A phenylalanine in a loop of ribosome-binding factor A from Pelobacter propionicus offers an aromatic ring for a binder to gather around. The site also takes in a helix and a strand, and the binder is a nanobody. All structures and outcomes here are computed, so experiments might show different effects on binding.

Target sequence: MSKRSEKLAETIHETISSILSRGLNDPRIGFVTLTAVDVVEDLSIARIYFTAIGDRDARKNSEAGLNSAKGYLRRELGKVLTIRHIPELIFKYDESQEYGNRIDSILREIATEHDRDDSEHS

Starting nanobody: EVQLVESGGGLVKPGGSLRLSCAASGFPFIIYIMAWFRQAPGKEREFVSAINGNGSTIYVDSVKGRFTISRDNAKNSLYLQMNSLRAEDTAVYYCAAASVKNSGKDIFQYWGQGTLVTVSS

Predicted structure:
């Protein structure tokens, strides 16, 4: 990963987070945080990973809202960045964090027979 | 320095009410997601409710209809109105804050020290 792509990723992470912190008027975008930004080596694509508070519907709604807003967000990035070509923005849910945590929680609690026996879980 | 200081906890009988407060300082409060968490003895910390900068709210199912989260951006304060309290609501309640920019594994970066709520006969 080049130093140019890493520096651009950090700038995108900070700038998009700042824009989202002030709120977009899209009710689909719920309670999100941006966990990572990965910019490809030729700087043409930025993948922006996010998490959300809430259930699977909250995740889907936030992903849809963020991707619907990416044209606006890319334009706002252009006001901050001094490069000739602003990367395309792709918002992706950070499934490794949620999926891994959910699986670990299930394994620790042991199946429904444990719950039926009223044993302590946490 | 960021500080979140909870207050308003105490002992209350089942069916009673309490209002928790969280005074925030050291960060731009209005653009942070604010939340309440709770931790009962021997259990993992669990999410209770959150409110974003535009006032949208979310609640865990077990408190819907009984708890109301609110914020006063002029006073940098977060509140939790708790009605119809039950024994299972007994816990230390924590105020938490999340920035949208977050390269860590935890969504919420700032936490208070907590305020104890005891619901008992």
């Amino acid at each position: 990963m080049s130093k140019r792509s890493e520096k651009l990723a950090e700038t995108i992470h900070e700038t998009i987070s700042s824009i989202l912190s002030r709120g977009l008027n899209d009710p689909r975008i719920g309670f999100v945080t941006l966990t990572a930004v990965d910019v490809v080596e030729d700087l043409s694509i930025a993948r922006i990973y996010f998490t959300a508070i809430g259930d699977r519907d909250a995740r889907k709604n936030s992903e849809a809202g963020l991707n619907s807003a990416k044209g606006y967000l890319r334009r706002e990035l252009g006001k901050v960045l001094t490069i000739r070509h602003i990367p395309e923005l792709i918002f992706k849910y950070d499934e490794s964090q949620e999926y891994g945590n959910r699986i670990d929680s299930i394994l620790r609690e042991i199946a429904t027979e444990h719950d039926r026996d009223d044993s302590e879980h946490s | 320095e960021v500080q979140l200081v909870e207050s308003g906890g105490g002992l209350v009988k089942p069916g009673g009410s309490l209002r928790l407060s969280c005074a925030a300082s050291g960060f731009p409060f209005i653009i942070y997601i604010m939340a309440w968490f709770r931790q009962a003895p021997g259990k993992e910390r669990e999410f209770v409710s959150a409110i974003n900068g535009n006032g949208s709210t979310i609640y865990v199912d077990s408190v819907k209809g009984r708890f109301t989260i609110s914020r006063d951006n002029a006073k940098n304060s977060l509140y939790l109105q708790m009605n119809s309290l039950r024994a299972e609501d007994t816990a230390v309640y924590y105020c938490a804050a999340a920035s949208v920019k977050n390269s860590g594994k935890d969504i919420f970066q700032y936490w208070g020290q907590g305020t104890l709520v005891t619901v008992s006969s």

Numbering is sequential along each chain, with no antibody scheme applied. At the start, CDR1 and CDR2 meet target Phe31, while CDR3 spans the helix, the strand and target Ile53. Each trial alters the incumbent, the best design so far.

## Trial 1: Lys101

Isoleucine goes in place of CDR3 Lys101, which forms a salt bridge with target Glu10 and lies along His13, Glu14 and Ser17. As modeled, the replacement appears to impair binding. No reliable pose emerges, but the lost positive charge beside an acidic helix is a likely cause.

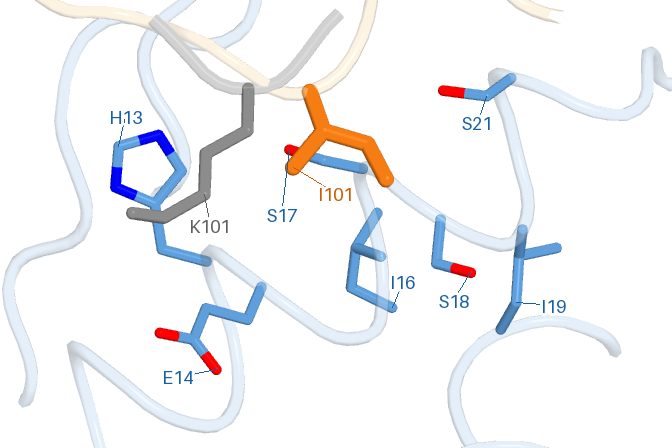
Isoleucine (orange) in place of Lys101 (gray), overlaid on the incumbent's pose near target His13, Glu14 and Ser17 (blue). Dashes in these pictures mark polar contacts in a single prediction; the text goes by what most predictions agree on, which may be fewer bonds.

## Trial 2: Ile107

Proline goes in place of CDR3 Ile107, which rests on target Thr51. Relative to the incumbent, this reduces predicted binding. The variant's placement is uncertain; proline may restrict the loop's backbone unfavorably.

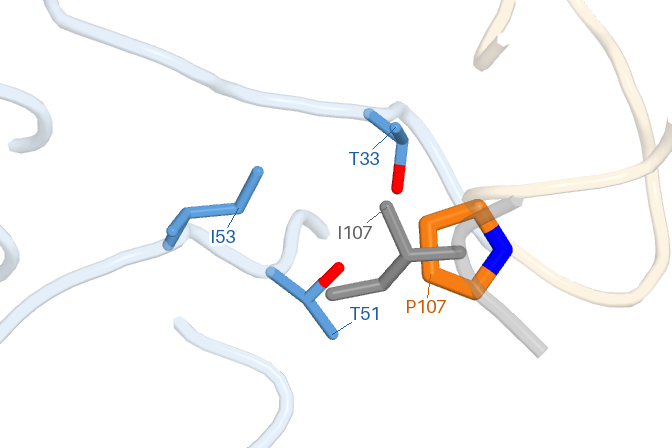
Proline in place of Ile107, overlaid on the incumbent's pose near target Thr33, Thr51 and Ile53.

## Trial 3: Ile33 and Val100

The replacements are tryptophan in place of CDR1 Ile33, which touches target Phe31, and serine in place of CDR3 Val100, which nestles against target Ser17, Leu20 and Ser21. The predicted hold is looser. No dependable pose results. Crowding by tryptophan, lost nonpolar contact with serine, or both could be responsible.

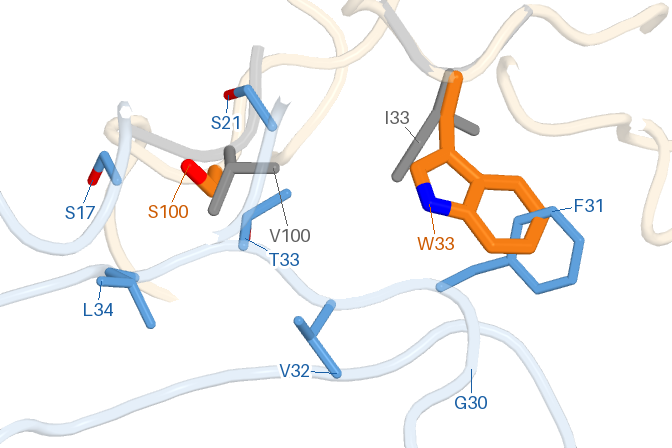
Tryptophan in place of Ile33 and serine in place of Val100, overlaid on the incumbent's pose near target Phe31, Ser17 and Ser21.

## Trial 4: Val100

Alanine goes in place of Val100, which both contacts that helix and hydrogen-bonds backbone to backbone with target Leu34. As a result, predicted affinity decreases. The new contacts are unresolved, but a lone methyl group probably underfills valine's space.

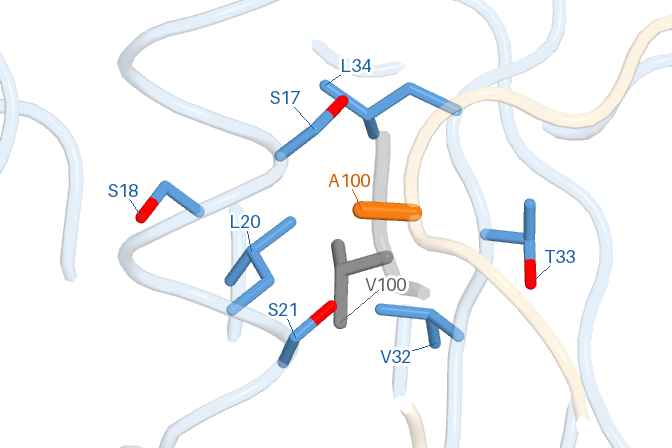
Alanine in place of Val100, with target Ser17, Leu20, Ser21 and Leu34.

## Trial 5: Ile107

Aspartate goes in place of Ile107, the neighbor of target Thr51. In the computed complex, the variant binds less favorably than the incumbent. Its position is unclear, though this and the proline result suggest that a sizable nonpolar side chain suits the spot.

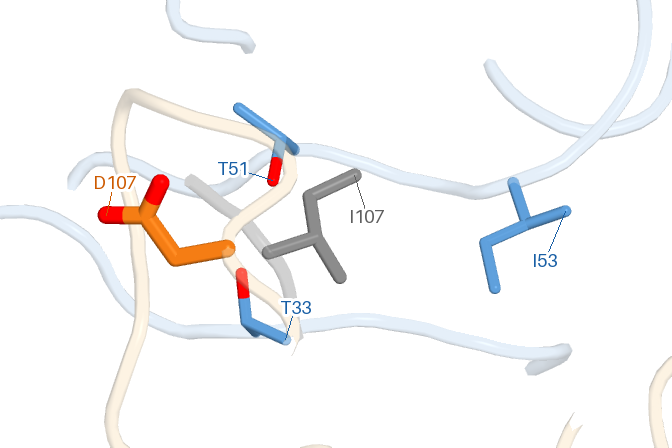
Aspartate in place of Ile107, overlaid on the incumbent's pose near target Thr51 and Ile53.

## Trial 6: Lys101

Modeled here is phenylalanine in place of Lys101, the partner of target Glu10, and it appears to impair binding. There is no trustworthy pose to inspect. Like isoleucine, phenylalanine supplies nonpolar surface but cannot form the salt bridge, which may explain both results.

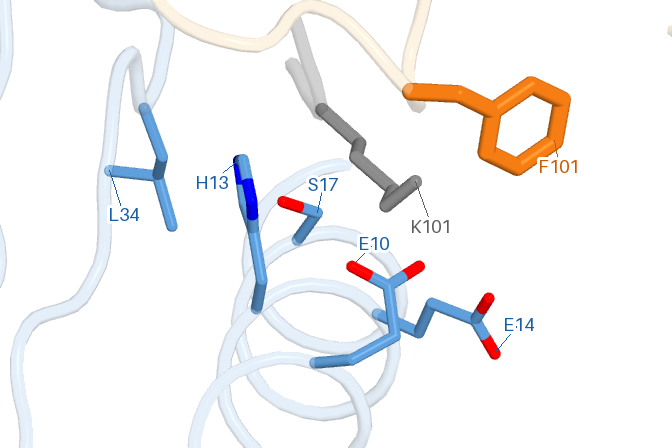
Phenylalanine in place of Lys101, overlaid on the incumbent's pose near target Glu10, His13 and Glu14.

## Trial 7: Asn54

Arginine goes in place of CDR2 Asn54, which has no consistent target contact. This improves predicted binding, and the variant becomes the incumbent. The nanobody shifts, with arginine lying against target Gly23 and hydrogen-bonding to the Leu24 backbone. Its greater reach probably brings a hydrogen-bond donor to this loop.

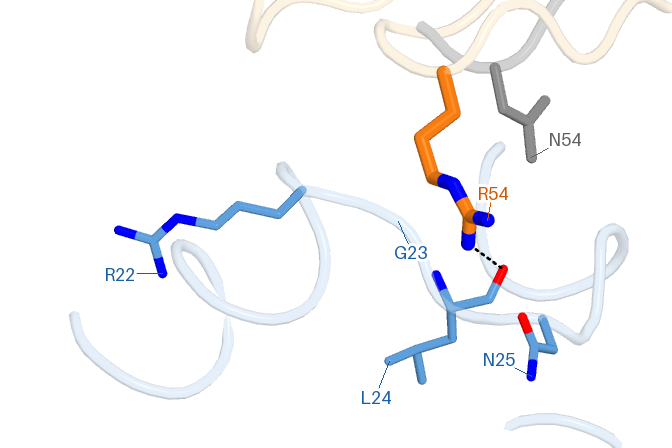
Arginine in place of Asn54, with target Gly23 and Leu24.

## Trial 8: Gly53

The replacement is glutamine in place of CDR2 Gly53, which makes no lasting contact with the target. The predicted hold is tighter, and glutamine is carried forward. The pose moves, yet glutamine only grazes target Ser21, too little to explain the gain.

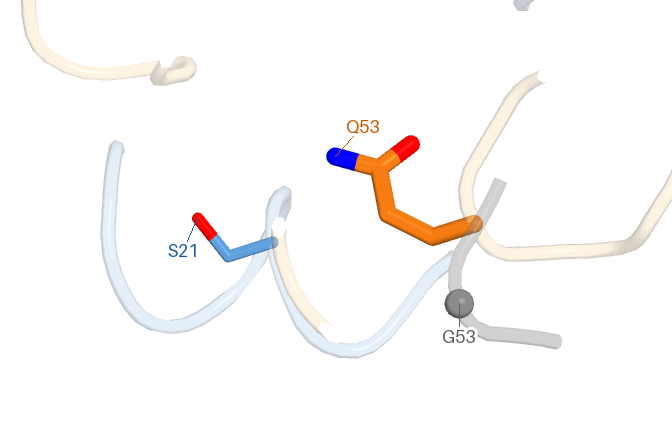
Glutamine in place of Gly53, with target Ser21.

## Trial 9: Val100

Threonine goes in place of Val100, which sits against target Ser17, Leu20 and Ser21. Computed affinity decreases as a result. Threonine keeps these contacts and adds hydrogen bonding to Ser17. In the shifted pose, binder Ser99 gains a backbone hydrogen bond to target Thr33, while binder Glu46 nears target Glu109. That repulsion, or the cost of burying a hydroxyl, may outweigh the new bonds.

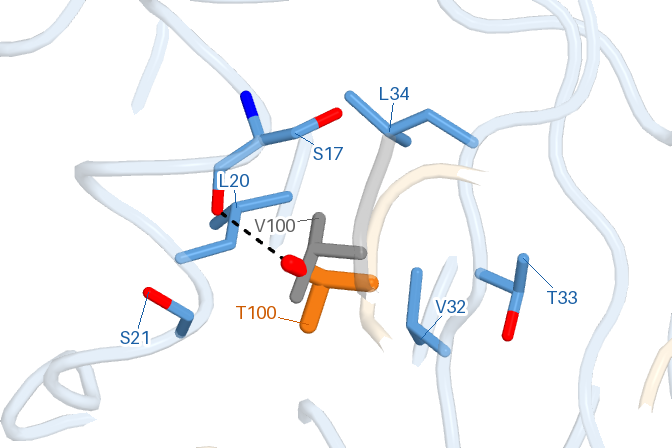
Threonine in place of Val100, with target Ser17, Leu20 and Ser21.

## Trial 10: Ile30 and Ile58

Serine goes in place of CDR1 Ile30, which has no regular target contact, and leucine in place of CDR2 Ile58, which touches target Phe31 and Ile53. In the modeled complex, the variant binds more favorably than the incumbent, and both replacements stay. Leucine keeps the same partners and serine gains none. The contacts do not explain the gain, and neither replacement can be credited alone.

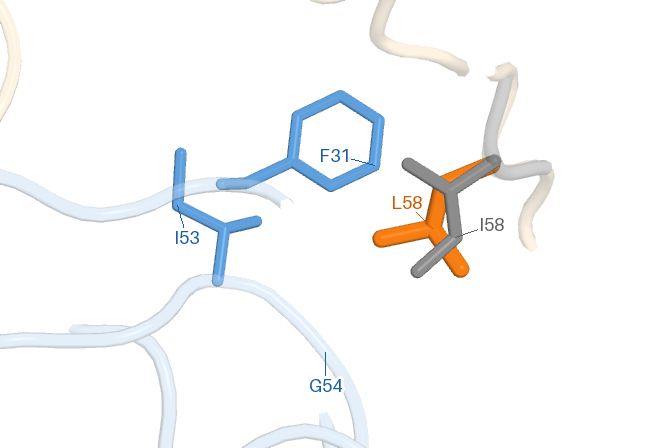
Leucine in place of Ile58, with target Phe31, Ile53 and Gly54.

## Trial 11: Arg54

Leucine goes in place of binder Arg54, which by now hydrogen-bonds to the backbone of target Ile29. As modeled, this appears to impair binding severely. The variant cannot be placed with confidence. Leucine's side chain donates no hydrogen bond, supporting the inference that this loop favors a long polar partner.

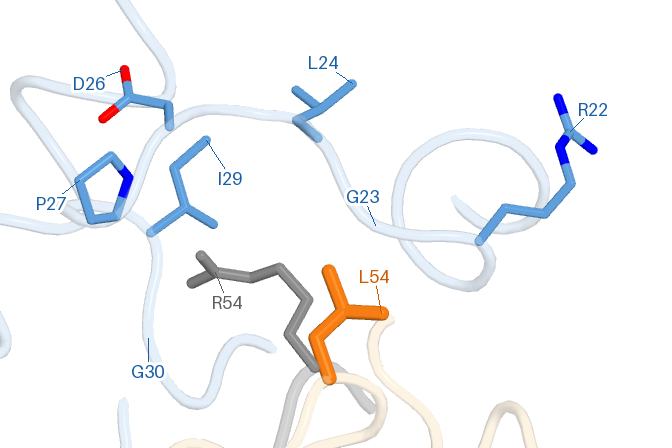
Leucine in place of Arg54, overlaid on the incumbent's pose near target Gly23, Leu24 and Ile29.

## Trial 12: Val100

Alanine in place of Val100 returns on the present incumbent, where valine still meets target Ser17, Leu20 and Ser21. It greatly reduces predicted binding. The pose shifts and the backbone bond to target Leu34 survives, but contact with Leu20 disappears. Binder Ser99 and Asn102 gain contacts with target Thr33, apparently too little to repay the lost hydrophobic fit.

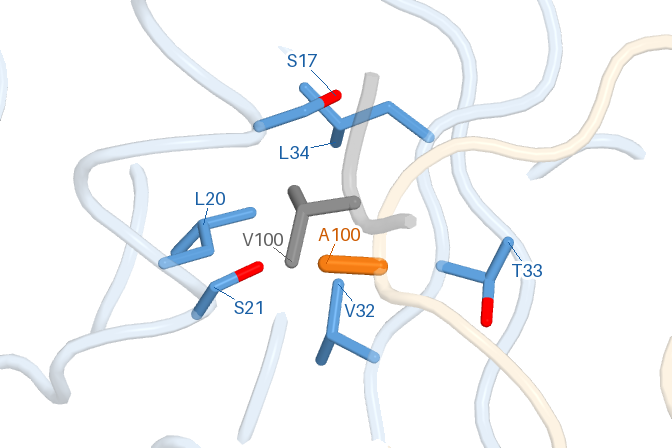
Alanine in place of Val100, with target Ser17, Leu20, Ser21 and Thr33.

## Trial 13: Ile51

The replacement is proline in place of CDR2 Ile51, which only brushes target Phe31. The predicted hold is far looser, with no credible pose. Proline removes a backbone hydrogen-bond donor and may distort the segment that presents binder Ala50 and Asn52 to the ring.

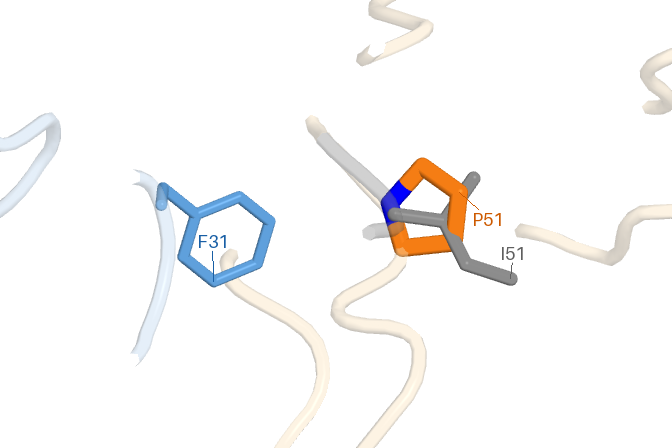
Proline in place of Ile51, overlaid on the incumbent's pose near target Phe31.

## Trial 14: Ile33

Valine goes in place of binder Ile33, which leans on target Phe31. As a result, predicted affinity decreases sharply. The geometry is uncertain, but valine is just one carbon smaller, so the ring may require isoleucine's full reach.

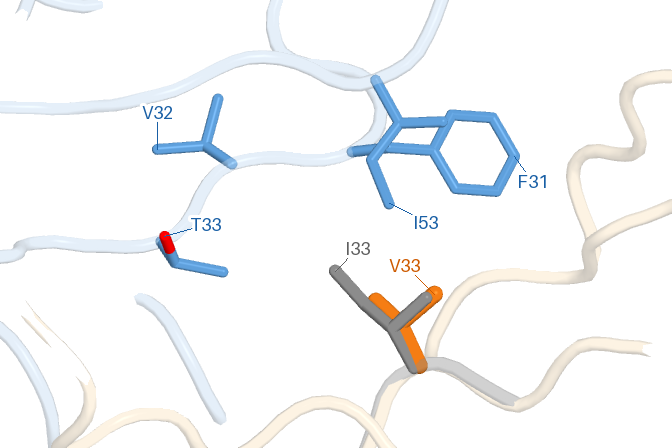
Valine in place of binder Ile33, overlaid on the incumbent's pose near target Phe31 and Val32.

## Trial 15: Ala50

Serine goes in place of CDR2 Ala50, another neighbor of target Phe31. In the computed complex, the variant binds far less favorably than the incumbent. No firm pose emerges; a hydroxyl may be too polar or too bulky so close to the ring.

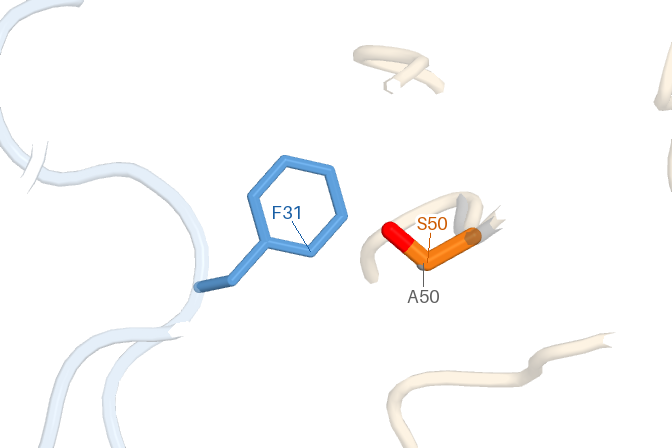
Serine in place of Ala50, overlaid on the incumbent's pose near target Phe31.

## Trial 16: Arg54 and Lys101

Asparagine goes in place of Arg54, which bonds to the target's Ile29 backbone, and phenylalanine in place of Lys101, now salt-bridged to target Glu10 and Glu14. Modeled together, they appear to impair binding. In a shifted pose, asparagine merely skims target Gly23, Leu24 and Asn25. Phenylalanine lies along the helix without the salt bridges, and binder Asp106 approaches the like-charged target Asp104. Either replacement may contribute to the loss.

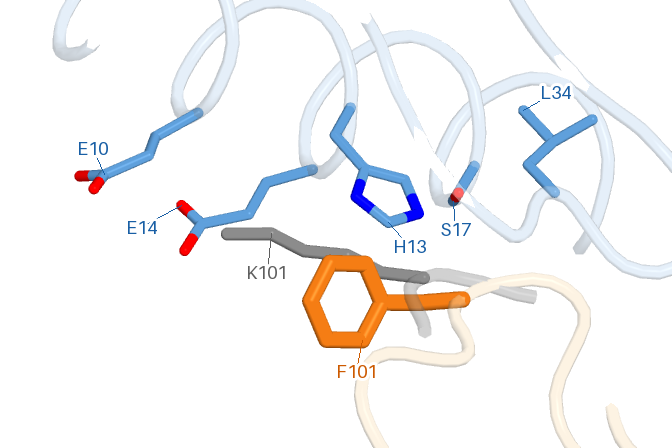
Phenylalanine in place of Lys101, with target Glu10, His13, Glu14 and Ser17.

## Trial 17: Ala98

Asparagine goes in place of CDR3 Ala98, which lightly contacts target Thr33. Relative to the incumbent, this reduces predicted binding. Asparagine hydrogen-bonds to Thr33 and binder Val100 gains packing against target Leu34, so the contacts do not account for the loss. Stripping water from the amide may cost more than its bond returns.

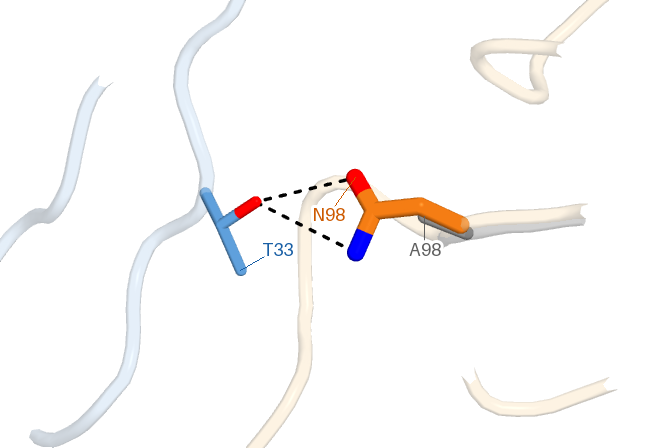
Asparagine in place of Ala98, with target Thr33.

## What the target wants

The best design is the one from trial 10, carrying Ser30, Gln53, Arg54 and Leu58. Its predicted binding is far better than the start's, and its interface is modeled with moderate confidence.

Final nanobody: EVQLVESGGGLVKPGGSLRLSCAASGFPFSIYIMAWFRQAPGKEREFVSAINQRGSTLYVDSVKGRFTISRDNAKNSLYLQMNSLRAEDTAVYYCAAASVKNSGKDIFQYWGQGTLVTVSS

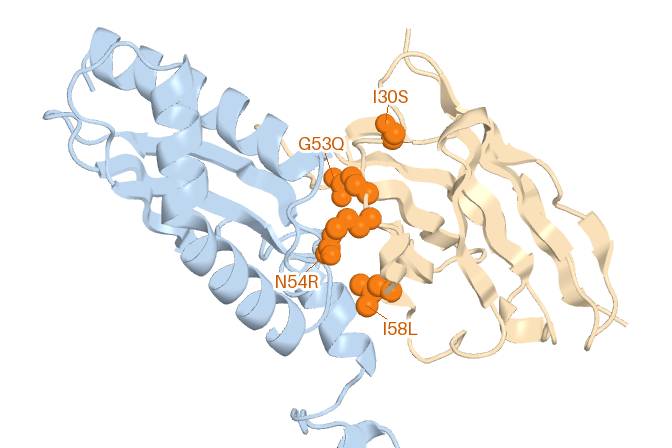
The final complex, with the target pale blue, the binder pale orange and side chains that differ from the start as orange spheres.

The predictions favor a closely fitted, mostly nonpolar surround for target Phe31, built from binder Ile33, a small Ala50 and Leu58. Binder Asn52 also touches the ring and bonds to the target's Gly30 backbone. Target Ile53 takes hydrophobic partners in binder Phe47, Leu58, Ile107 and Phe108.

Along the helix, the favored binder residues are a nonpolar Val100 that reaches target Leu20 and a positive Lys101 for target Glu10 and Glu14. The backbones of binder Val100 and Asn102 pair with target Leu34. At binder position 54, a long hydrogen-bond donor suits the target's loop backbone.

The predictions argue against shrinking binder Ile33 or Val100, removing the charge at 101, adding polarity at 50, 98, 100 or 107, and placing proline at 51 or 107. An added hydrogen bond does not by itself promise better predicted binding at this site.